# Nanobody variants against a MoaD/ThiS family protein

The target is a MoaD/ThiS family protein from a Thermoproteota archaeon.

Target sequence: MKVRFKLFSIFREEAGASEVVVQIPEGSTILDAVKELARVKPRLKKRLLNGDGTLKRGFHLMRDQRWPKPDEKVRDGDLIVIFPPVGGG

Starting nanobody, numbered sequentially: QVQLQESGGGLVQPGGSLRLSCAASGSVSSIELEGWYRQVPGKERELVATITRSGLTFFADSARGRFTISRGNAKNTVYLQMNNLKPEDTAVYYCWSLQEGYGSSDTWGQGTQVTVSS

Predicted structure:
Amino acid sequence: MKVRFKLFSIFREEAGASEVVVQIPEGSTILDAVKELARVKPRLKKRLLNGDGTLKRGFHLMRDQRWPKPDEKVRDGDLIVIFPPVGGG
Amino acid sequence: QVQLQESGGGLVQPGGSLRLSCAASGSVSSIELEGWYRQVPGKERELVATITRSGLTFFADSARGRFTISRGNAKNTVYLQMNNLKPEDTAVYYCWSLQEGYGSSDTWGQGTQVTVSS
Repeated sequence: MKVRFKLFSIFREEAGASEVVVQIPEGSTILDAVKELARVKPRLKKRLLNGDGTLKRGFHLMRDQRWPKPDEKVRDGDLIVIFPPVGGG
Repeated sequence: QVQLQESGGGLVQPGGSLRLSCAASGSVSSIELEGWYRQVPGKERELVATITRSGLTFFADSARGRFTISRGNAKNTVYLQMNNLKPEDTAVYYCWSLQEGYGSSDTWGQGTQVTVSS
């Protein structure tokens, strides 16, 4: 199934694209989708994932107009939006 | 450079409504994402709602179903319509924008107080 990521700011710049589509198995979670994004766009790995494979804090990740839990299932054609946190300058 | 000016805050009773406005000026064509954060004293700012340049919207769980976010016709003003307000919505509300460019660039408004109290 396909999942679409819309990336802003530093995430877009390091991915080299404003949108990235990944292919993941049926039954995959939000975290699985992020792991696949990090695999196809390696510069994003350290921004998105801790060394133990969990999601880093310090960015916003949204699906269905809200923050999903990492263990929620994704659906074919889902749009996941990623942008940086407050602060910085 | 972008400047943001909030308006529309005030005192309302529980169940009431307010409409916050955020007027942007300066390099407004550089804005990729805009939104509203709020801060209760002693707590970190939390995201309430965002809107992309293309009009996609996102809401915190606490706001979903009660708040809407939109742009004015000139697209330099963003509105947060807040309905069915609760005492828990009491906070300073900040307009926020994220400008395009490498190295992340954001701008905050000065904040507008919303107080929900009988």

All structures and outcomes here are computed, and none has been tested experimentally.

## CDR3 and its neighbouring loops

F58E with L98W in the binder is expected to lower affinity for the target. Neither this variant nor the starting design can be placed reliably on the target, so contacts cannot explain the difference.

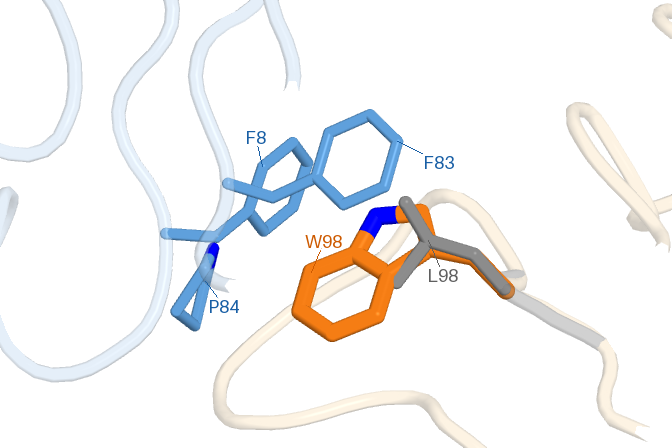
Binder mutation L98W near target F8, F83 and P84, with the old binder laid onto the new pose (old side chain gray, new orange, target residues blue). Each close-up shows one of several predicted models, with close polar atoms joined by dashes; the discussion ignores those that don't recur across predictions.

In the E100L and Y102F variant, predicted binding is weaker than at the start. Both mutations remove polar groups from CDR3, and the binder's placement stays uncertain.

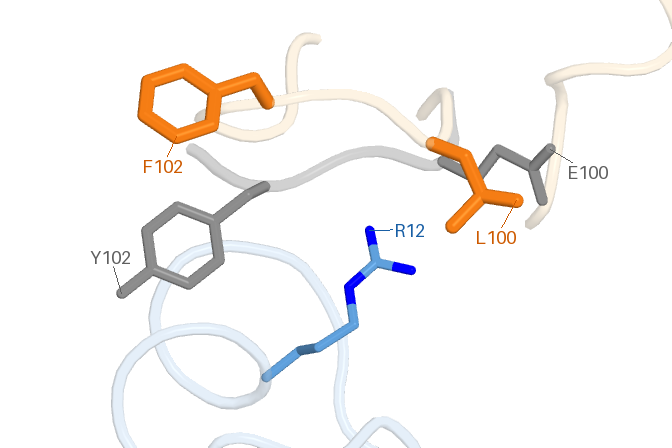
E100L and Y102F near target R12, with the old binder laid onto the new pose.

For L33V with L98N, the computed consequence is a loss in binding. A CDR1 leucine shrinks and a CDR3 leucine turns polar, with no dependable pose to interpret.

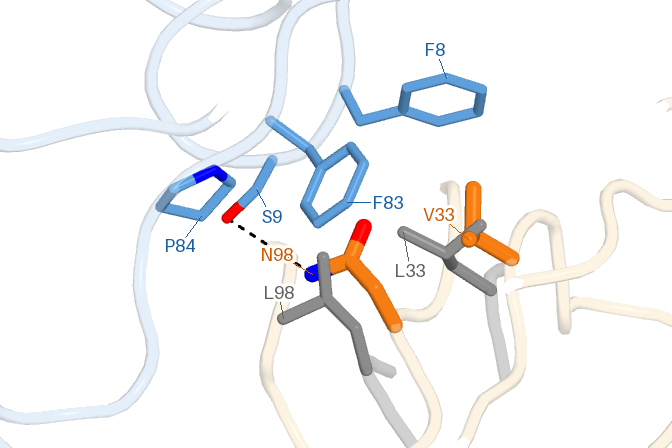
L33V and L98N near target F8, S9, F83 and P84.

Predicted affinity following L98F and G101P decreases from the start. An aromatic ring and a backbone-stiffening proline in CDR3 leave the binding geometry unresolved.

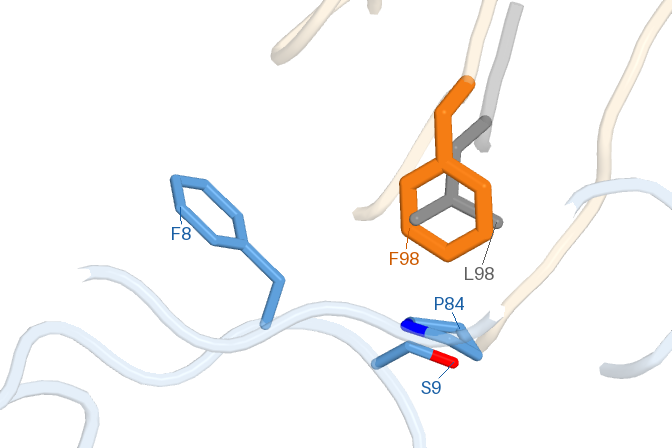
L98F near target F8, S9 and P84.

G101E with S104L is expected to lower affinity. Enlarging these two small CDR3 residues yields no trustworthy contacts, and the starting design remains the best design so far.

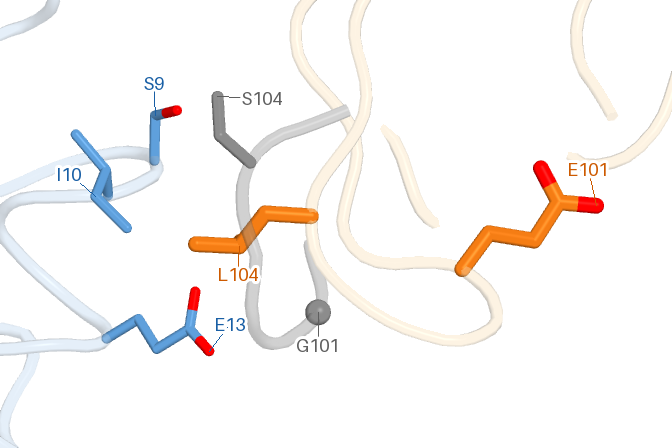
G101E and S104L near target S9, I10 and E13, with the old binder laid onto the new pose.

## CDR2 and the base of CDR3

In the F58G and D106H variant, predicted binding is far stronger, and a well-defined pose appears. Binder G58, in CDR2, only grazes target M62, Q65, R66 and W67, while H106, in CDR3, rests against target V86. Removing the phenyl ring may let CDR2 approach, and histidine may suit a nonpolar neighbour better than aspartate does. The two effects cannot be separated, and both mutations are carried forward.

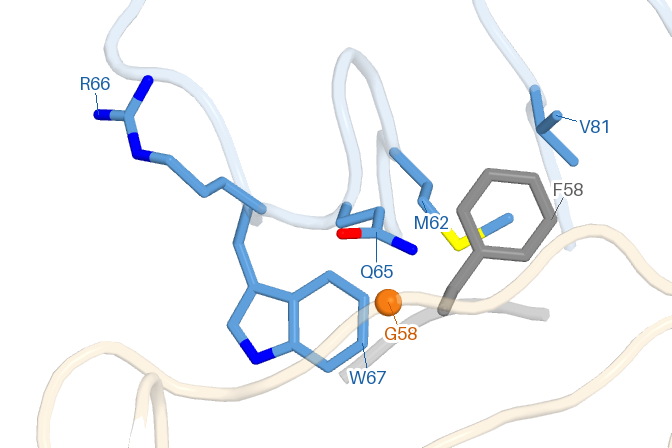
F58G near target M62, Q65, R66, W67 and V81.

G58Y with L98T brings a large computed loss against this new best design so far, and the pose becomes uncertain again. Tyrosine restores a ring at 58, while threonine replaces a leucine that lay against target S9 and P84. Crowding at 58 would fit the previous result, but the change at 98 could also be responsible.

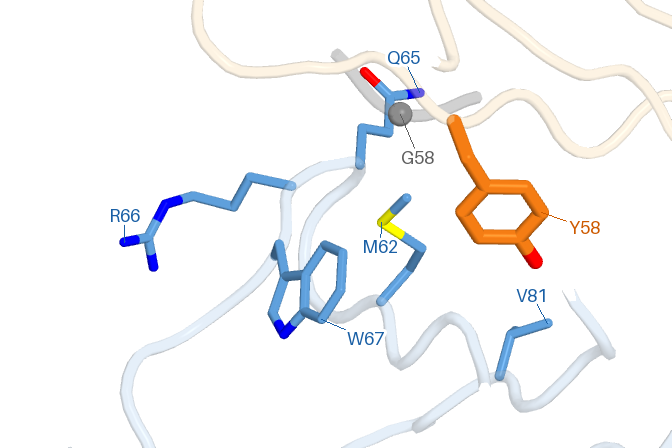
G58Y near target M62, Q65, R66, W67 and V81.

Predicted affinity following F59W and W96R drops sharply. Position 59 in CDR2 keeps its backbone hydrogen bond with target Q65 and adds packing there. R96 in CDR3 bonds to the target P85 backbone and still touches V86, but lacks tryptophan's contact with F83. Binder Y37 and H106 also lose contacts with V86, and binder R64 its packing against R66. A charge probably fits poorly on the nonpolar F83 and V86 patch.

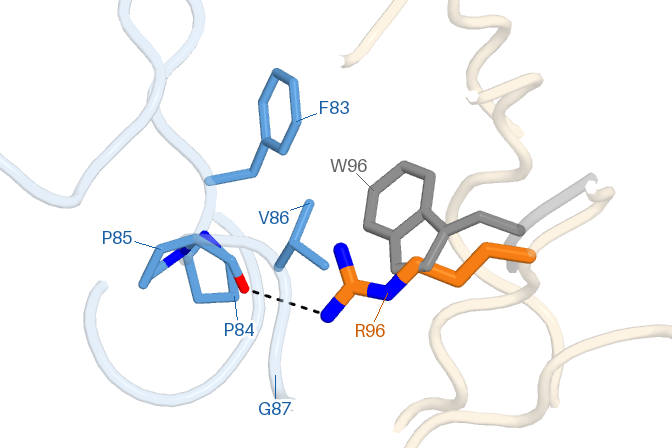
W96R near target F83, P84, P85, V86 and G87.

## The side facing target F8 and R12

E32R with L98I is expected to raise affinity. Position 32 in CDR1 stays against target F8 but gives up its salt bridge with R12. Binder E100 now pairs with R12, lies along it and bonds to the target S9 backbone. I98 keeps leucine's contact with target P84 and trades S9 for V86, a better match for a hydrophobic side chain. These shifts appear to outweigh a lost salt bridge between binder D61 and target R66, and both mutations are kept.

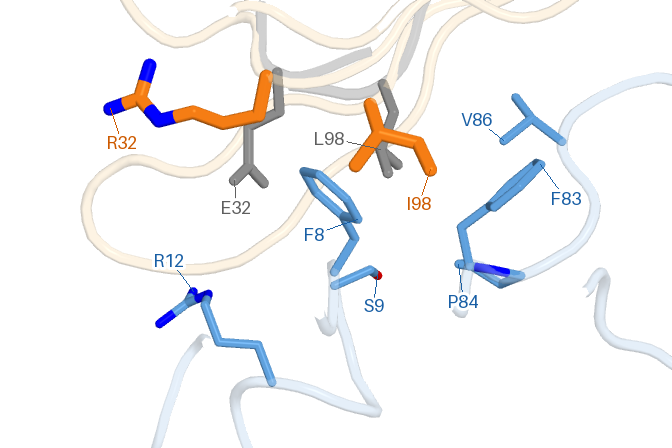
E32R and L98I near target F8, S9, R12, F83, P84 and V86.

In the T52L, F59E, E100Y and S104D variant, predicted binding is far weaker than in the best design so far. L52 in CDR2 extends its contacts from target F8 to K6 and V81, and E59 keeps the backbone bond with Q65. Y100, however, only leans on R12, without the salt bridge or the bond to S9. D104 loses serine's contact with S9 and its hydrogen bonds to target E13, plausibly because the two acids repel. Binder L47 also loses its backbone bond with target W67.

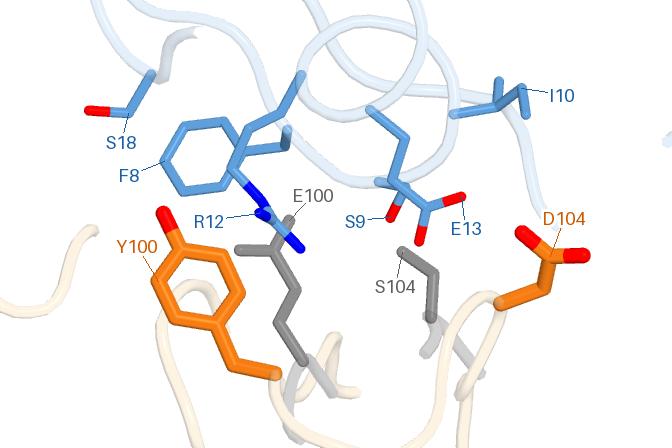
E100Y and S104D near target F8, S9, I10, R12 and E13.

For R32E with H106N, the computed consequence is a loss. E32 regains its salt bridge with target R12, but binder E100 no longer lies along R12 or bonds to S9. N106 bonds to the target P85 backbone, replacing histidine's bond to S9 and its packing against P84 and V86, and binder I98 leaves V86. The restored salt bridge apparently does not repay these losses.

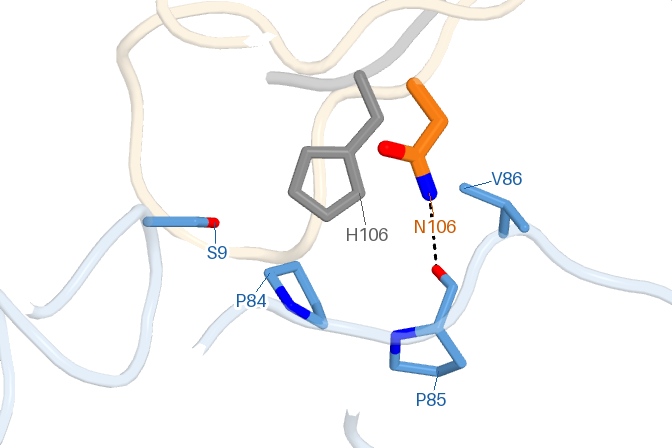
H106N near target S9, P84, P85 and V86.

Predicted affinity following R32K, S54D, E100D and T107S increases, and all four are carried forward. D54 in CDR2 turns serine's hydrogen bond with target K6 into a salt bridge, a plausible source of the gain, though it is not isolated. K32 still meets F8, D100 keeps the R12 salt bridge without the S9 bond, and S107 brushes V86 as threonine did. Binder H106 and W108 lose their packing against target P84 and G88, respectively.

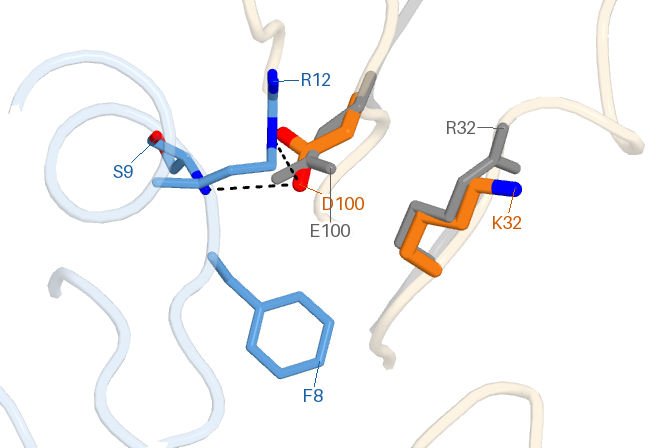
R32K and E100D near target F8, S9 and R12.

## Around target K6, F83 and V86

T52Y with W96R is expected to lower affinity greatly, and no reliable pose remains. A large ring replaces the threonine beside target F8, and arginine replaces the tryptophan covering F83 and V86. Both W96R variants fare much worse, which suggests that the tryptophan matters, although neither tests it alone.

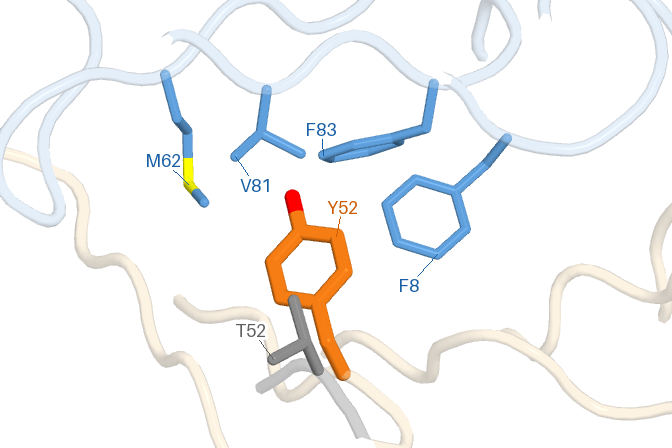
T52Y near target F8, M62, V81 and F83.

In the D54E, L56F, D100W and S104V variant, predicted binding is far weaker and the placement uncertain. Tryptophan cannot form the salt bridge with target R12, and valine lacks serine's hydroxyl beside E13. E54 keeps its charge but lengthens the partner of K6, while F56 enlarges a CDR2 residue that only skimmed K6, M62, L79 and V81. Any of these could contribute.

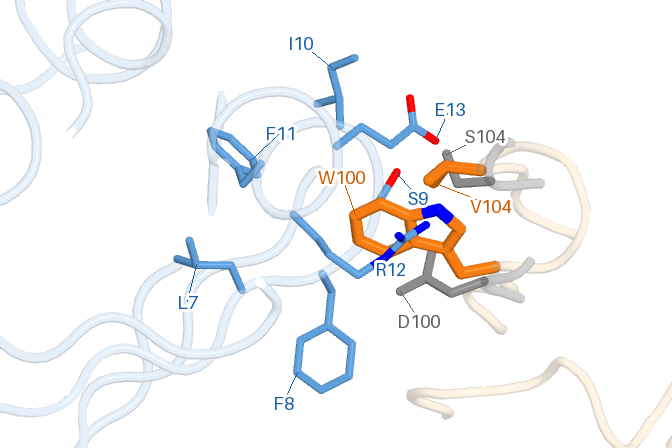
D100W and S104V near target F8, S9, R12 and E13, with the variant laid onto the earlier design's pose.

S97F, G103Q, S104T and S107M together bring a large computed loss. Binder positions 97, 103 and 107 lose the light contacts they had with the target, and T104 loses the hydrogen bonds to E13. Binder R45 releases the target V86 and G87 backbone, and H106 releases S9. The bulkier residues may shift CDR3, and new packing by binder L56 on L79 and I98 on F83 does not compensate.

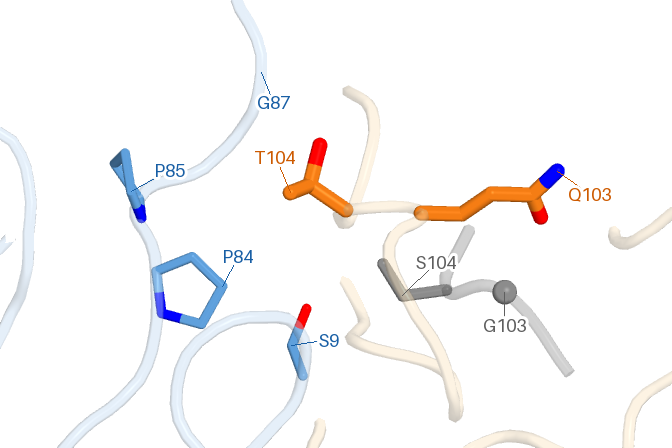
G103Q and S104T near target S9, P84, P85 and G87.

Predicted affinity following L33W and S97V falls steeply. W33 in CDR1 meets target F8 and F83 just as leucine did, while V97 loses serine's slight contact with V86. Framework residues Y37 and R45 lose their hydrogen bonds to the target backbone at V86 and G87, suggesting that the added bulk disturbs the fit of this tail.

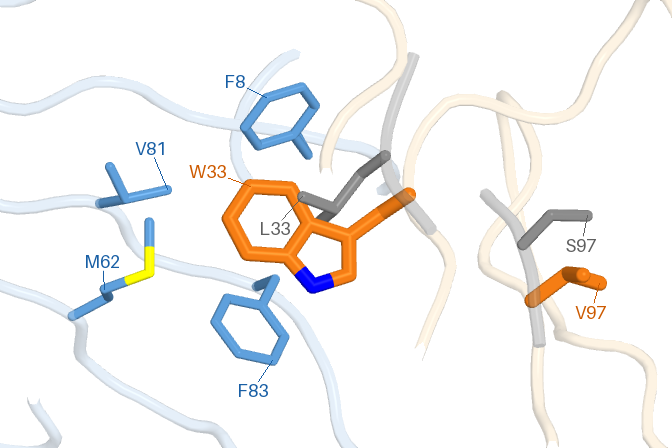
L33W near target F8, M62, V81 and F83.

D54W with H106Q is expected to lower affinity greatly, leaving no dependable pose. Tryptophan removes the charge that paired with target K6, and glutamine replaces the ring that bonded to S9 and rested on V86. Their separate effects are unknown.

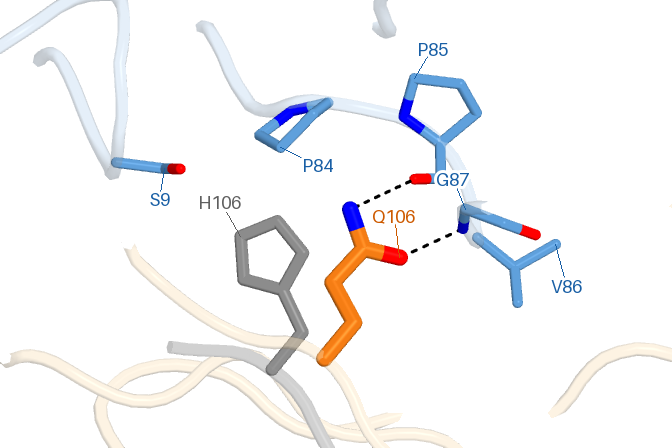
H106Q near target S9, P84, P85, V86 and G87.

## What the target wants from a binder

The best design overall carries E32K, S54D, F58G, L98I, E100D, D106H and T107S. It has a confidently modelled interface and is predicted to bind far better than the start.

Final sequence: QVQLQESGGGLVQPGGSLRLSCAASGSVSSIKLEGWYRQVPGKERELVATITRDGLTGFADSARGRFTISRGNAKNTVYLQMNNLKPEDTAVYYCWSIQDGYGSSHSWGQGTQVTVSS

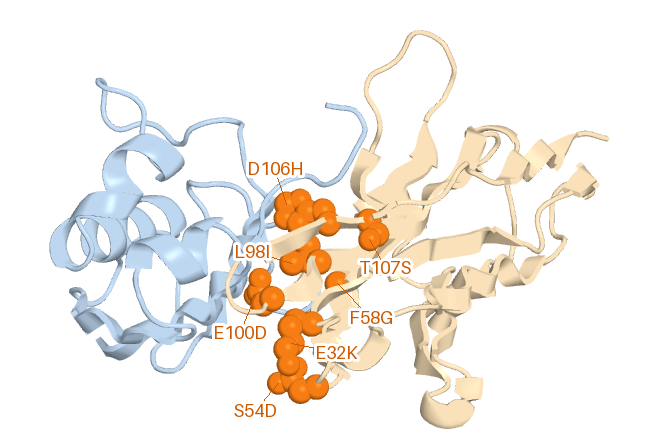
The final complex, with the target pale blue, the binder pale orange and side chains that differ from the start as orange spheres.

Every variant changes several residues, so preferences at single positions are inferences. The predictions favor nonpolar cover for target F8, F83, P84 and V86, supplied mainly by binder L33, W96 and I98, with K32 and T52 against F8. Around this patch, they favor acids at binder 54 and 100 facing target K6 and R12, serine at 104 bonding to E13, and histidine at 106 reaching both S9 and V86.

The modelled interface also relies on the framework. Binder Y37 and R45 hold the backbone of the target's tail at V86 and G87, while L47 and CDR2's T50 lie against W67 and F83. Binder F59 bonds to Q65 through its backbone, and D61 pairs with R66. Glycine at 58 appears to leave room for this approach.

The predictions disfavor variants with arginine at 96, an aromatic in place of the acid at 54 or 100, or a replacement for S104 or H106. Extra bulk at 33, 52, 58 or 97 is also best avoided, since even where it adds contacts, the design as a whole fares worse.